# Antibody substitutions at the surface of a Roadblock/LAMTOR2 domain

The target was a Roadblock/LAMTOR2 domain-containing protein from bdelloid rotifers: MAFREVEGLLDRILALENVSGYVCMNPTGVPIRTTFDDEYTTKLVTQLHPFLERIKRTANHIGLKSVNELRLKTQKCEFLIRTDKECSFIVVQRQKKTKIETED

The starting binder was an antibody Fv: VH: QVQLQESGPGLVKPSETLSLTCTVSGYSIDPGFSYGWIRQPPGKGLEWIGSIYHSEKTYYNPSLKTRVTISVDTSKNQFSLKLSSVTAADTAVYYCARSIGTYIIRLKYYSIRITIWGQGTMVTVSS VL: QSALTQPPSASGSPGQSVTISCTGTSSDIGRYNAVSWYQQHPGKAPKLMIYEVSKRPSGVPDRFSGSKSGNTASLTVSGLQAEDEADYYCSSYAGNYRLVFGGGTKLTVL

Computed backbone of the complex, before any changes:
């Protein structure tokens, strides 16, 4: 993917409602582009890259040849992780508000 | 819709500490944006004061660094400015702001843009 | 004293084009593609018009354009309208997560 095409996609991602930022990392978990400061970027990649690699191994052992997307939803935010052939993208966004029906 | 609103005393005596608070509404401060302060003396240009990041690391204008503290209170969804030992030269409109940045590590390239500004609050330093 | 140099004023007639310069150093504008331009009407907070030299935020008319060459960035406003009369400030990344601003240019629409 050409640099200008990747940059254009990332700019569109930043324009999405509820997106807080992103990190791009190479296949070895080294950050190459980030919207966060150094400290938070390091925290994200050092924790999430090994996690993604474990998920890929698990999927392979189950017979699923690849992992295209991983979503990790938390109380405060959602991590959307997608793999391109040269980069993995970690997108951080606020959890999308869902309508919760209650009997009260 | 994110909004920023400055609050604090409009009059501060010389040698005292200027203290302002920015209340963020519509969005939690806990995201990957940075938050900061810019000032504008009457009839003059904009001067960046400093910013605080999600990591709570702060970066300041070198000309003000010894007198400036920026902090965040996530429980109140606020961030603040303290500027100590003020003089008449510190009289200005003070803006709080939210910024977006992008860093390309291999190229050591970084951009920062201010996407949301508060309305501004006039602070006068006078006896 | 501003870290970036802008002319104090600029003017043009409705429908014309005006270019505002912003000169820095090889340590800021010359090193990074991180110039932004802000429009400020009297009594109002500034508004982002251009970022990363030439990009426009959503909602900014395409008659606002930006460029740079060497240590000098430029904002061009084409098809001037009365509402474009305002102060314009450039800013740049200056290393170590710091920002610097230009001194501002008052644009008058004649």
């Amino acid at each position: 993917m050409a640099f200008r095409e990747v940059e254009g996609l990332l700019d569109r991602i930043l324009a999405l409602e509820n997106v807080s930022g992103y990190v791009c990392m190479n296949p070895t978990g080294v950050p190459i582009r980030t919207t966060f400061d150094d400290e938070y970027t390091t925290k994200l990649v050092t924790q999430l890259h090994p996690f993604l690699e474990r998920i890929k191994r698990t999927a392979n052992h189950i017979g699923l040849k690849s992992v295209n997307e991983l979503r990790l939803k938390t109380q405060k935010c959602e991590f959307l992780i997608r793999t391109d052939k040269e980069c993995s993208f970690i997108v951080v966004q606020r959890q999308k508000k869902t309508k919760i029906e209650t009997e009260d | 819709q994110v909004q920023l609103q400055e609050s604090g005393p409009g009059l501060v005596k010389p040698s005292e500490t200027l203290s302002l608070t920015c209340t963020v509404s519509g969005y939690s401060i806990d995201p990957g944006f940075s938050y900061g302060w810019i000032r504008q003396p009457p009839g003059k240009g904009l001067e960046w004061i400093g910013s605080i990041y999600h990591s709570e690391k702060t970066y300041y204008n070198p000309s003000l660094k010894t007198r400036v503290t920026i902090s965040v209170d996530t429980s109140k969804n606020q961030f603040s400015l303290k500027l100590s030992s003020v003089t008449a030269a510190d009289t200005a409109v003070y803006y709080c702001a939210r910024s977006i940045g992008t860093y390309i590590i291999r190229l050591k390239y970084y951009s920062i843009r201010i996407t949301i500004w508060g309305q501004g609050t006039m602070v006068t330093v006078s006896s | 004293q501003s870290a970036l140099t802008q002319p104090p004023s600029a003017s043009g007639s409705p429908g014309q084009s005006v270019t505002i310069s912003c000169t820095g150093t090889s340590s800021d504008i010359g090193r990074y593609n991180a110039v932004s331009w802000y429009q400020q009407h009297p009594g109002k907070a500034p508004k982002l018009m251009i970022y990363e030299v030439s990009k426009r935020p959503s909602g900014v008319p395409d008659r606002f354009s930006g460029s740079k060459s060497g240590n000098t960035a430029s904002l061009t406003v084409s098809g001037l309208q009365a509402e474009d009369e305002a102060d314009y400030y450039c800013s740049s990344y200056a290393g170590n997560y710091r920002l610097v601003f230009g001194g501002g240019t008052k644009l008058t629409v004649l």

The prefixes H: and L: mark the binder's heavy and light chains, and unprefixed residues belong to the target. Numbering is sequential along each chain. All structures and binding changes here were predicted computationally, not observed.

At the start, CDR-H3 lay along target residues P31 to T34, pairing backbones with I32 and T34. CDR-H2 and CDR-L3 met the acidic stretch from D37 to E39, CDR-H1 reached R94, and CDR-L2 faced the helix bearing E7 and D11. Each candidate was made from, and compared with, the best design so far, called the template.

## The acidic patches and their surroundings

The first candidate carried H:P31I/H:S55M. H:P31 had grazed S20, while H:S55 had hydrogen-bonded to D37 and packed against E39. The change was predicted to hurt binding and was dropped. H:I31 rested on Y40, but H:M55 found no lasting contact. Losing a hydroxyl suited to this acidic patch may have mattered, though neither substitution was tested alone.

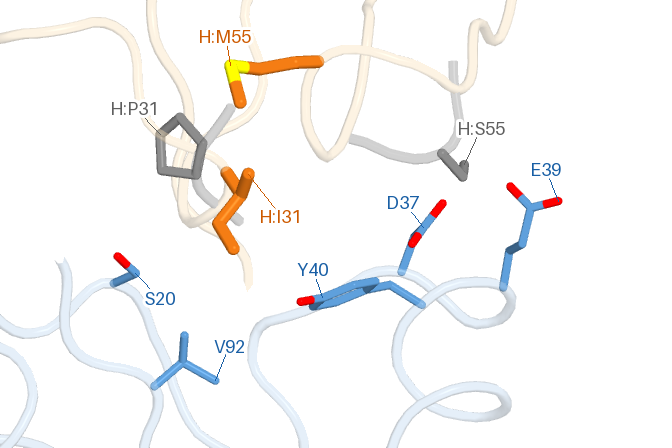
H:P31I/H:S55M near S20, D37, E39 and Y40, with old side chains gray, new ones orange and target residues blue. Here and below, any dashes link polar atoms that lie close in one sampled model; the description keeps to bonds found in a majority of the models.

In H:F33H/H:S55K/H:K57R/L:K55H, H:F33 had brushed V19 and S20, H:S55 had met D37 and E39, H:K57 had skimmed D37, and L:K55 had formed salt bridges with E7 and D11. Predicted binding was severely impaired, and the template stayed. The complex could not be modelled reliably. Histidine, being mostly uncharged, would replace those salt bridges poorly, but any of the four substitutions could have contributed.

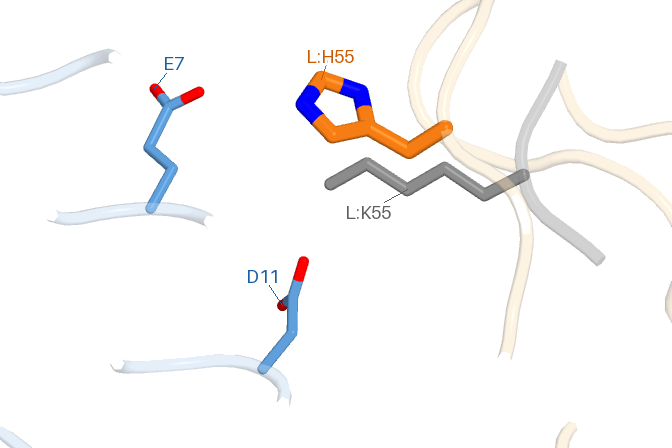
L:K55H with target residues E7 and D11.

H:R113Y/L:E52Y replaced an arginine at the fringe of L14 and a glutamate close to the like-charged E7. In silico, affinity declined sharply relative to the template, and the pair was discarded. No dependable pose emerged. Any relief of charge repulsion was apparently outweighed, perhaps because two aromatic rings were hard to accommodate.

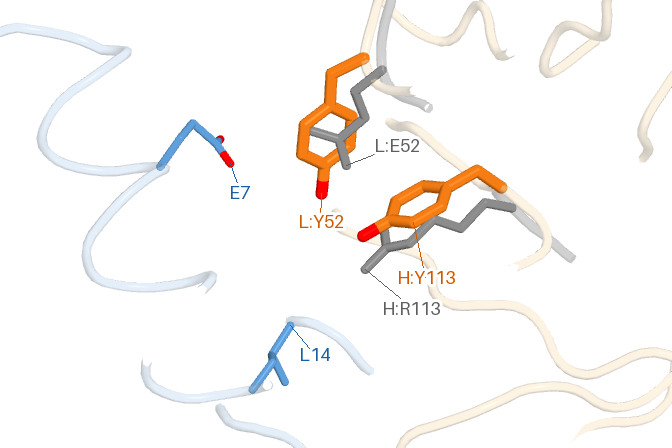
L:E52Y/H:R113Y with target residues E7 and L14.

Before H:H54E/H:Y103K, H:H54 had packed against Y40, and H:Y103 had both leaned on T34 and paired with its backbone. Carrying these substitutions, the modelled complex appeared more stable and became the template. H:E54 formed a salt bridge with K76, while H:K103 kept the T34 contacts and added a salt bridge with D38. Together, the new charge pairs probably outweighed L:Y97's lost contacts with D37 and the D38 backbone.

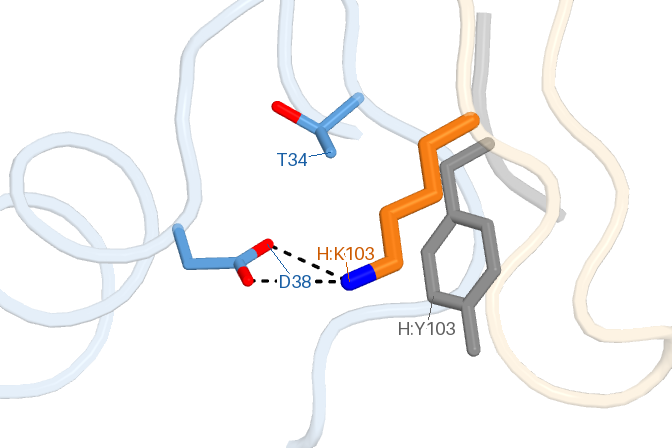
H:Y103K with target residues T34 and D38.

## Around S20 and T35

H:G32N altered a glycine that had lightly touched S20, T35 and F36. The change was predicted to hurt binding badly and was not kept. With no trustworthy pose, the reason remained uncertain, but this spot may lack room for a side chain or need a backbone shape that favors glycine.

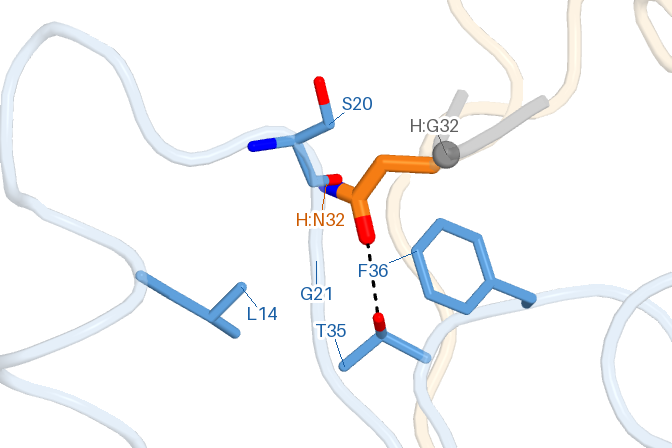
H:G32N among target residues L14, S20, G21, T35 and F36.

H:I100R replaced an isoleucine that had only just reached L14. Computed binding was improved, and this candidate became the template. H:R100 packed against L14 and hydrogen-bonded to the backbones of V19 and S20, while L:E52's unfavorable approach to D11 eased in this model. Arginine likely suited the site because its long stem can lie against leucine while its tip donates hydrogen bonds to backbone carbonyls.

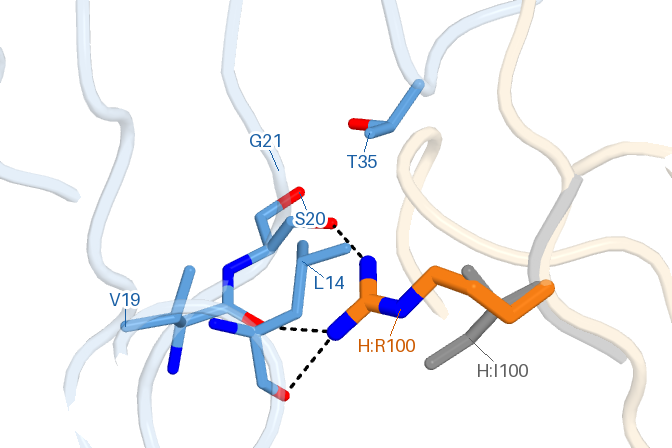
H:I100R with target residues L14, V19, S20, G21 and T35.

## The borders of the site and CDR-H3

Next came H:G101H/H:R106S/H:L107A/L:Y97K. H:G101 had grazed T34 and T35, H:R106 had grazed I32, H:L107 had made no persistent contact, and L:Y97 had hydrogen-bonded to D38. In silico, affinity improved over the template, and all four were carried forward. The heavy-chain contacts hardly changed, and L:K97 held no partner, so contacts did not explain the gain. A general attraction between lysine and the acidic stretch was one possibility.

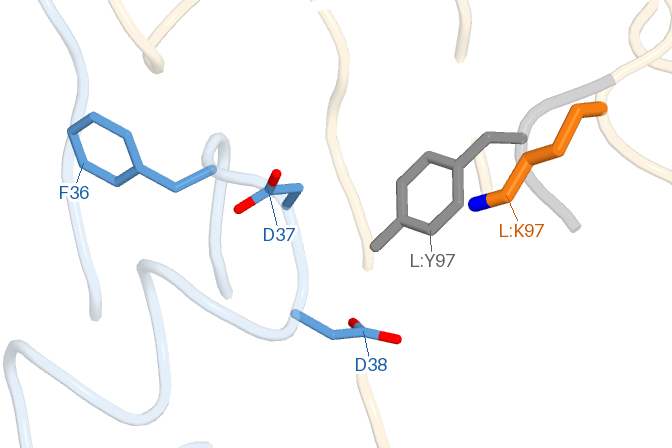
L:Y97K with target residues F36, D37 and D38.

H:G26S changed a glycine with no regular target contact. The modelled complex appeared about as stable as the template, which was retained. H:S26 paired backbones with the target's K97, and H:Y27 gained packing against E17, Q95 and K96. These peripheral contacts may have been too exposed or mobile to add much.

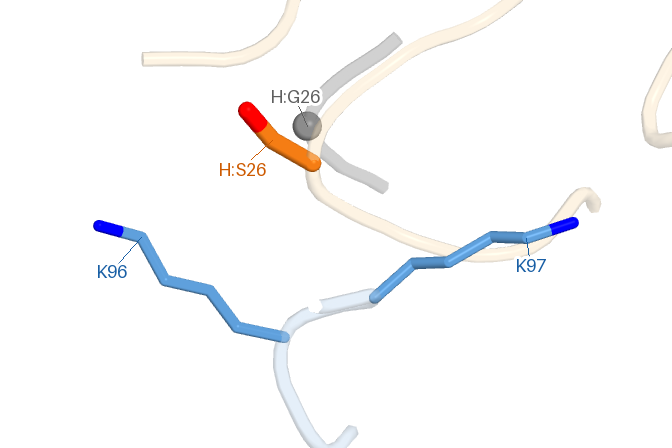
H:G26S with target residues K96 and K97.

In H:R100H/H:R113A, H:R100 had packed against L14 and bonded to the backbones of L14, V19 and S20, whereas H:R113 had merely brushed L14. The change was predicted to hurt binding greatly and was rejected. Neither new residue held a contact, and H:D30 lost its hydrogen bond to S20. New contacts from H:Y27 to S20 and from H:E54 to F36 and D37 did not compensate. Histidine was probably too short to replace H:R100, although H:R113A may have shared the blame.

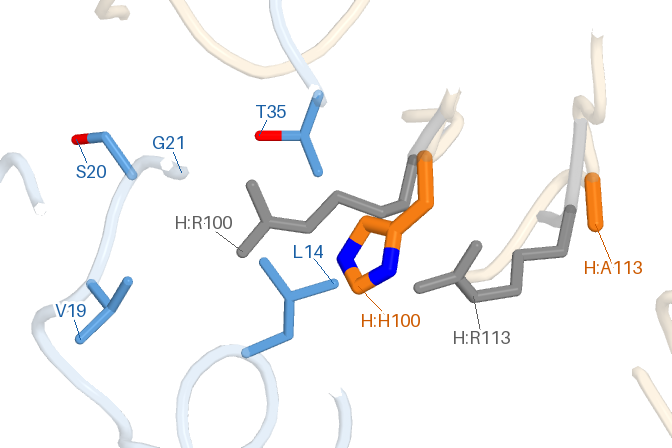
H:R100H/H:R113A with target residues L14, V19, S20, G21 and T35.

H:Y109D replaced a CDR-H3 tyrosine that had no sustained contact with the target. Predicted binding was improved, making this the new template. H:D109 had no sustained contact either, so any benefit was presumably indirect, perhaps through loop shape or overall charge.

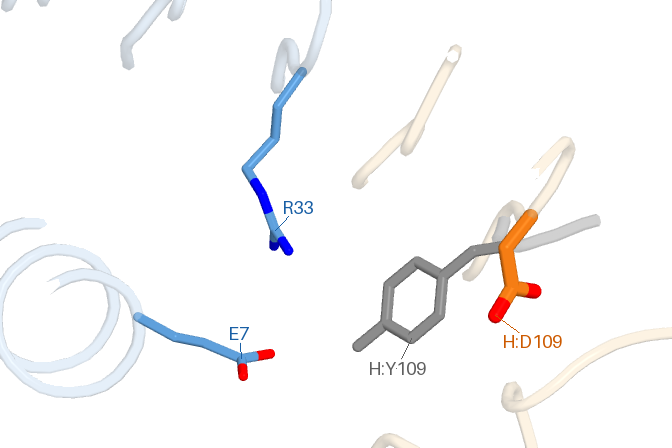
H:Y109D with target residues E7 and R33.

H:I104Y changed an isoleucine that had packed against R33. In silico, affinity was on par with the template, and isoleucine stayed. H:Y104 also lay against R33, and H:T102 regained packing there. Either a branched or an aromatic side chain seemed able to cover the target's arginine.

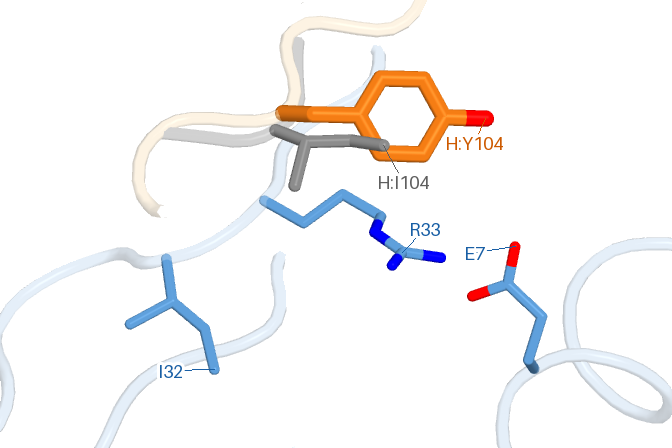
H:I104Y with target residues E7, I32 and R33.

## From D11 to R94 and R33

L:Y51F removed the hydroxyl from a framework tyrosine that had skimmed D11. The modelled complex appeared about as stable as the template, so the substitution was not adopted. L:F51 lost that faint contact, suggesting that the hydroxyl had contributed little.

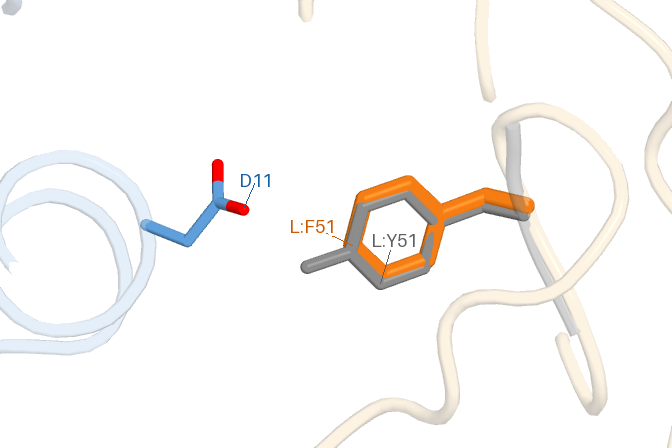
L:Y51F with target residue D11.

Before H:Y27F/H:R100A, H:Y27 had packed against N18 and R94 and hydrogen-bonded to the S20 backbone, while H:R100 had engaged L14, V19 and S20. The change was predicted to hurt binding and was set aside. H:F27 kept the packing without the hydrogen bond, and H:A100 scarcely reached L14. Packing of H:Y53 on D37 and L:K55 on D11 also disappeared. Both substitutions removed hydrogen bonds to the same backbone segment, a plausible shared cause.

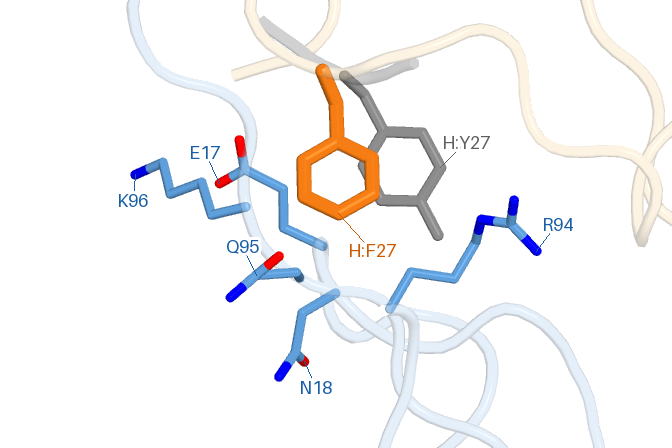
H:Y27F with target residues E17, N18, R94, Q95 and K96, the old binder laid onto the new pose.

H:D30H replaced an aspartate that had hydrogen-bonded to S20, packed against R94 and formed a salt bridge with it. Computed binding was impaired, and the aspartate stayed. H:H30 still bonded to S20 and now packed against it, but no longer engaged R94. The missing negative charge was the likely cost.

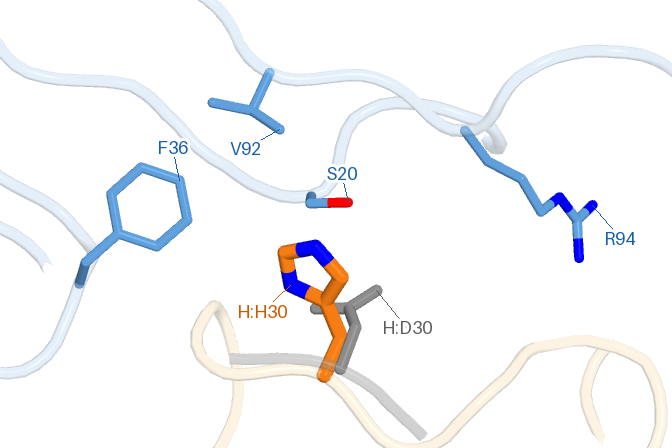
H:D30H with target residues S20, F36, V92 and R94.

H:I104P again changed the isoleucine resting on R33. In silico, affinity declined steeply relative to the template, which was kept. H:P104 only grazed I32 and R33, although H:T102 picked up packing on R33 and L:E52 moved away from D11. Unlike tyrosine, proline offered little reach, and its ring may have strained the segment that pairs with the target's backbone.

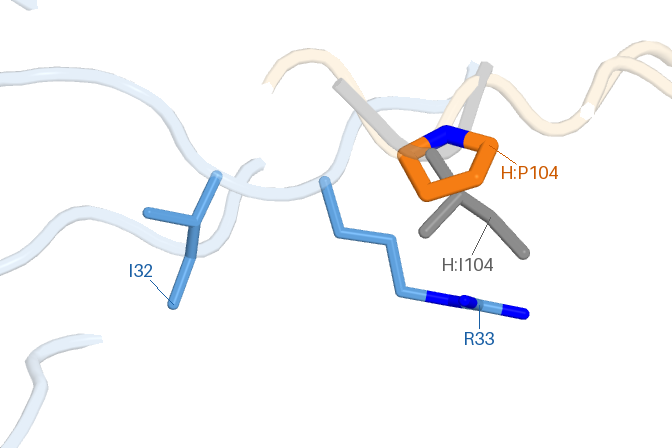
H:I104P with target residues I32 and R33.

## The assembled interface

The best design carried H:H54E/H:I100R/H:G101H/H:Y103K/H:R106S/H:L107A/H:Y109D/L:Y97K. It was predicted to bind far better than the starting Fv, with a confidently modelled interface.

Its sequence was: VH: QVQLQESGPGLVKPSETLSLTCTVSGYSIDPGFSYGWIRQPPGKGLEWIGSIYESEKTYYNPSLKTRVTISVDTSKNQFSLKLSSVTAADTAVYYCARSRHTKIISAKDYSIRITIWGQGTMVTVSS VL: QSALTQPPSASGSPGQSVTISCTGTSSDIGRYNAVSWYQQHPGKAPKLMIYEVSKRPSGVPDRFSGSKSGNTASLTVSGLQAEDEADYYCSSYAGNKRLVFGGGTKLTVL

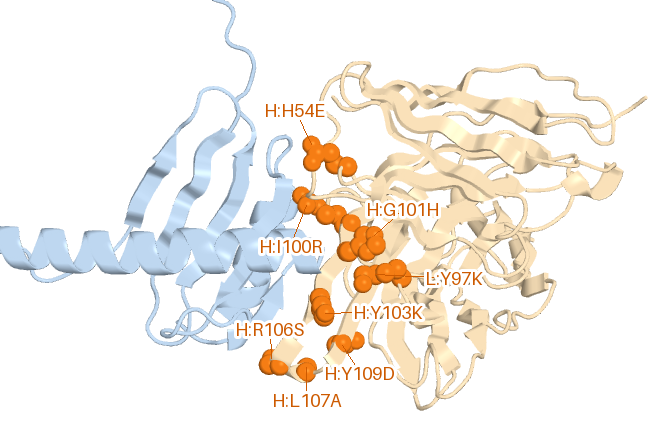
The final complex, with the target pale blue, the binder pale orange and side chains that differ from the start shown as orange spheres.

## What this target wants from a binder

The predictions favored a CDR-H3 that paired backbones with T34 and I32 through H:K103 and H:I105, with isoleucine or tyrosine at H:104 covering R33. At H:100 they favored arginine, long enough to pack against L14 and donate hydrogen bonds to the backbone through S20. In CDR-H1, an acid at H:30 suited R94, and H:Y27 supplied both packing and a hydroxyl for the S20 backbone.

Lysines at H:103 and L:55 complemented D38 and the E7/D11 pair, although neither was tested alone. H:P31 and H:Y53 added packing against Y40 and D37. Aspartate was preferred to tyrosine at H:109 for reasons the contacts left open, while the H:54 salt bridge to K76 was not evident in the final model.

The clearest things to avoid were proline at H:104, asparagine in place of H:G32 and loss of the charge at H:30. Shorter side chains at H:100 and longer ones at H:55 also fared poorly in the predictions, though always alongside other substitutions.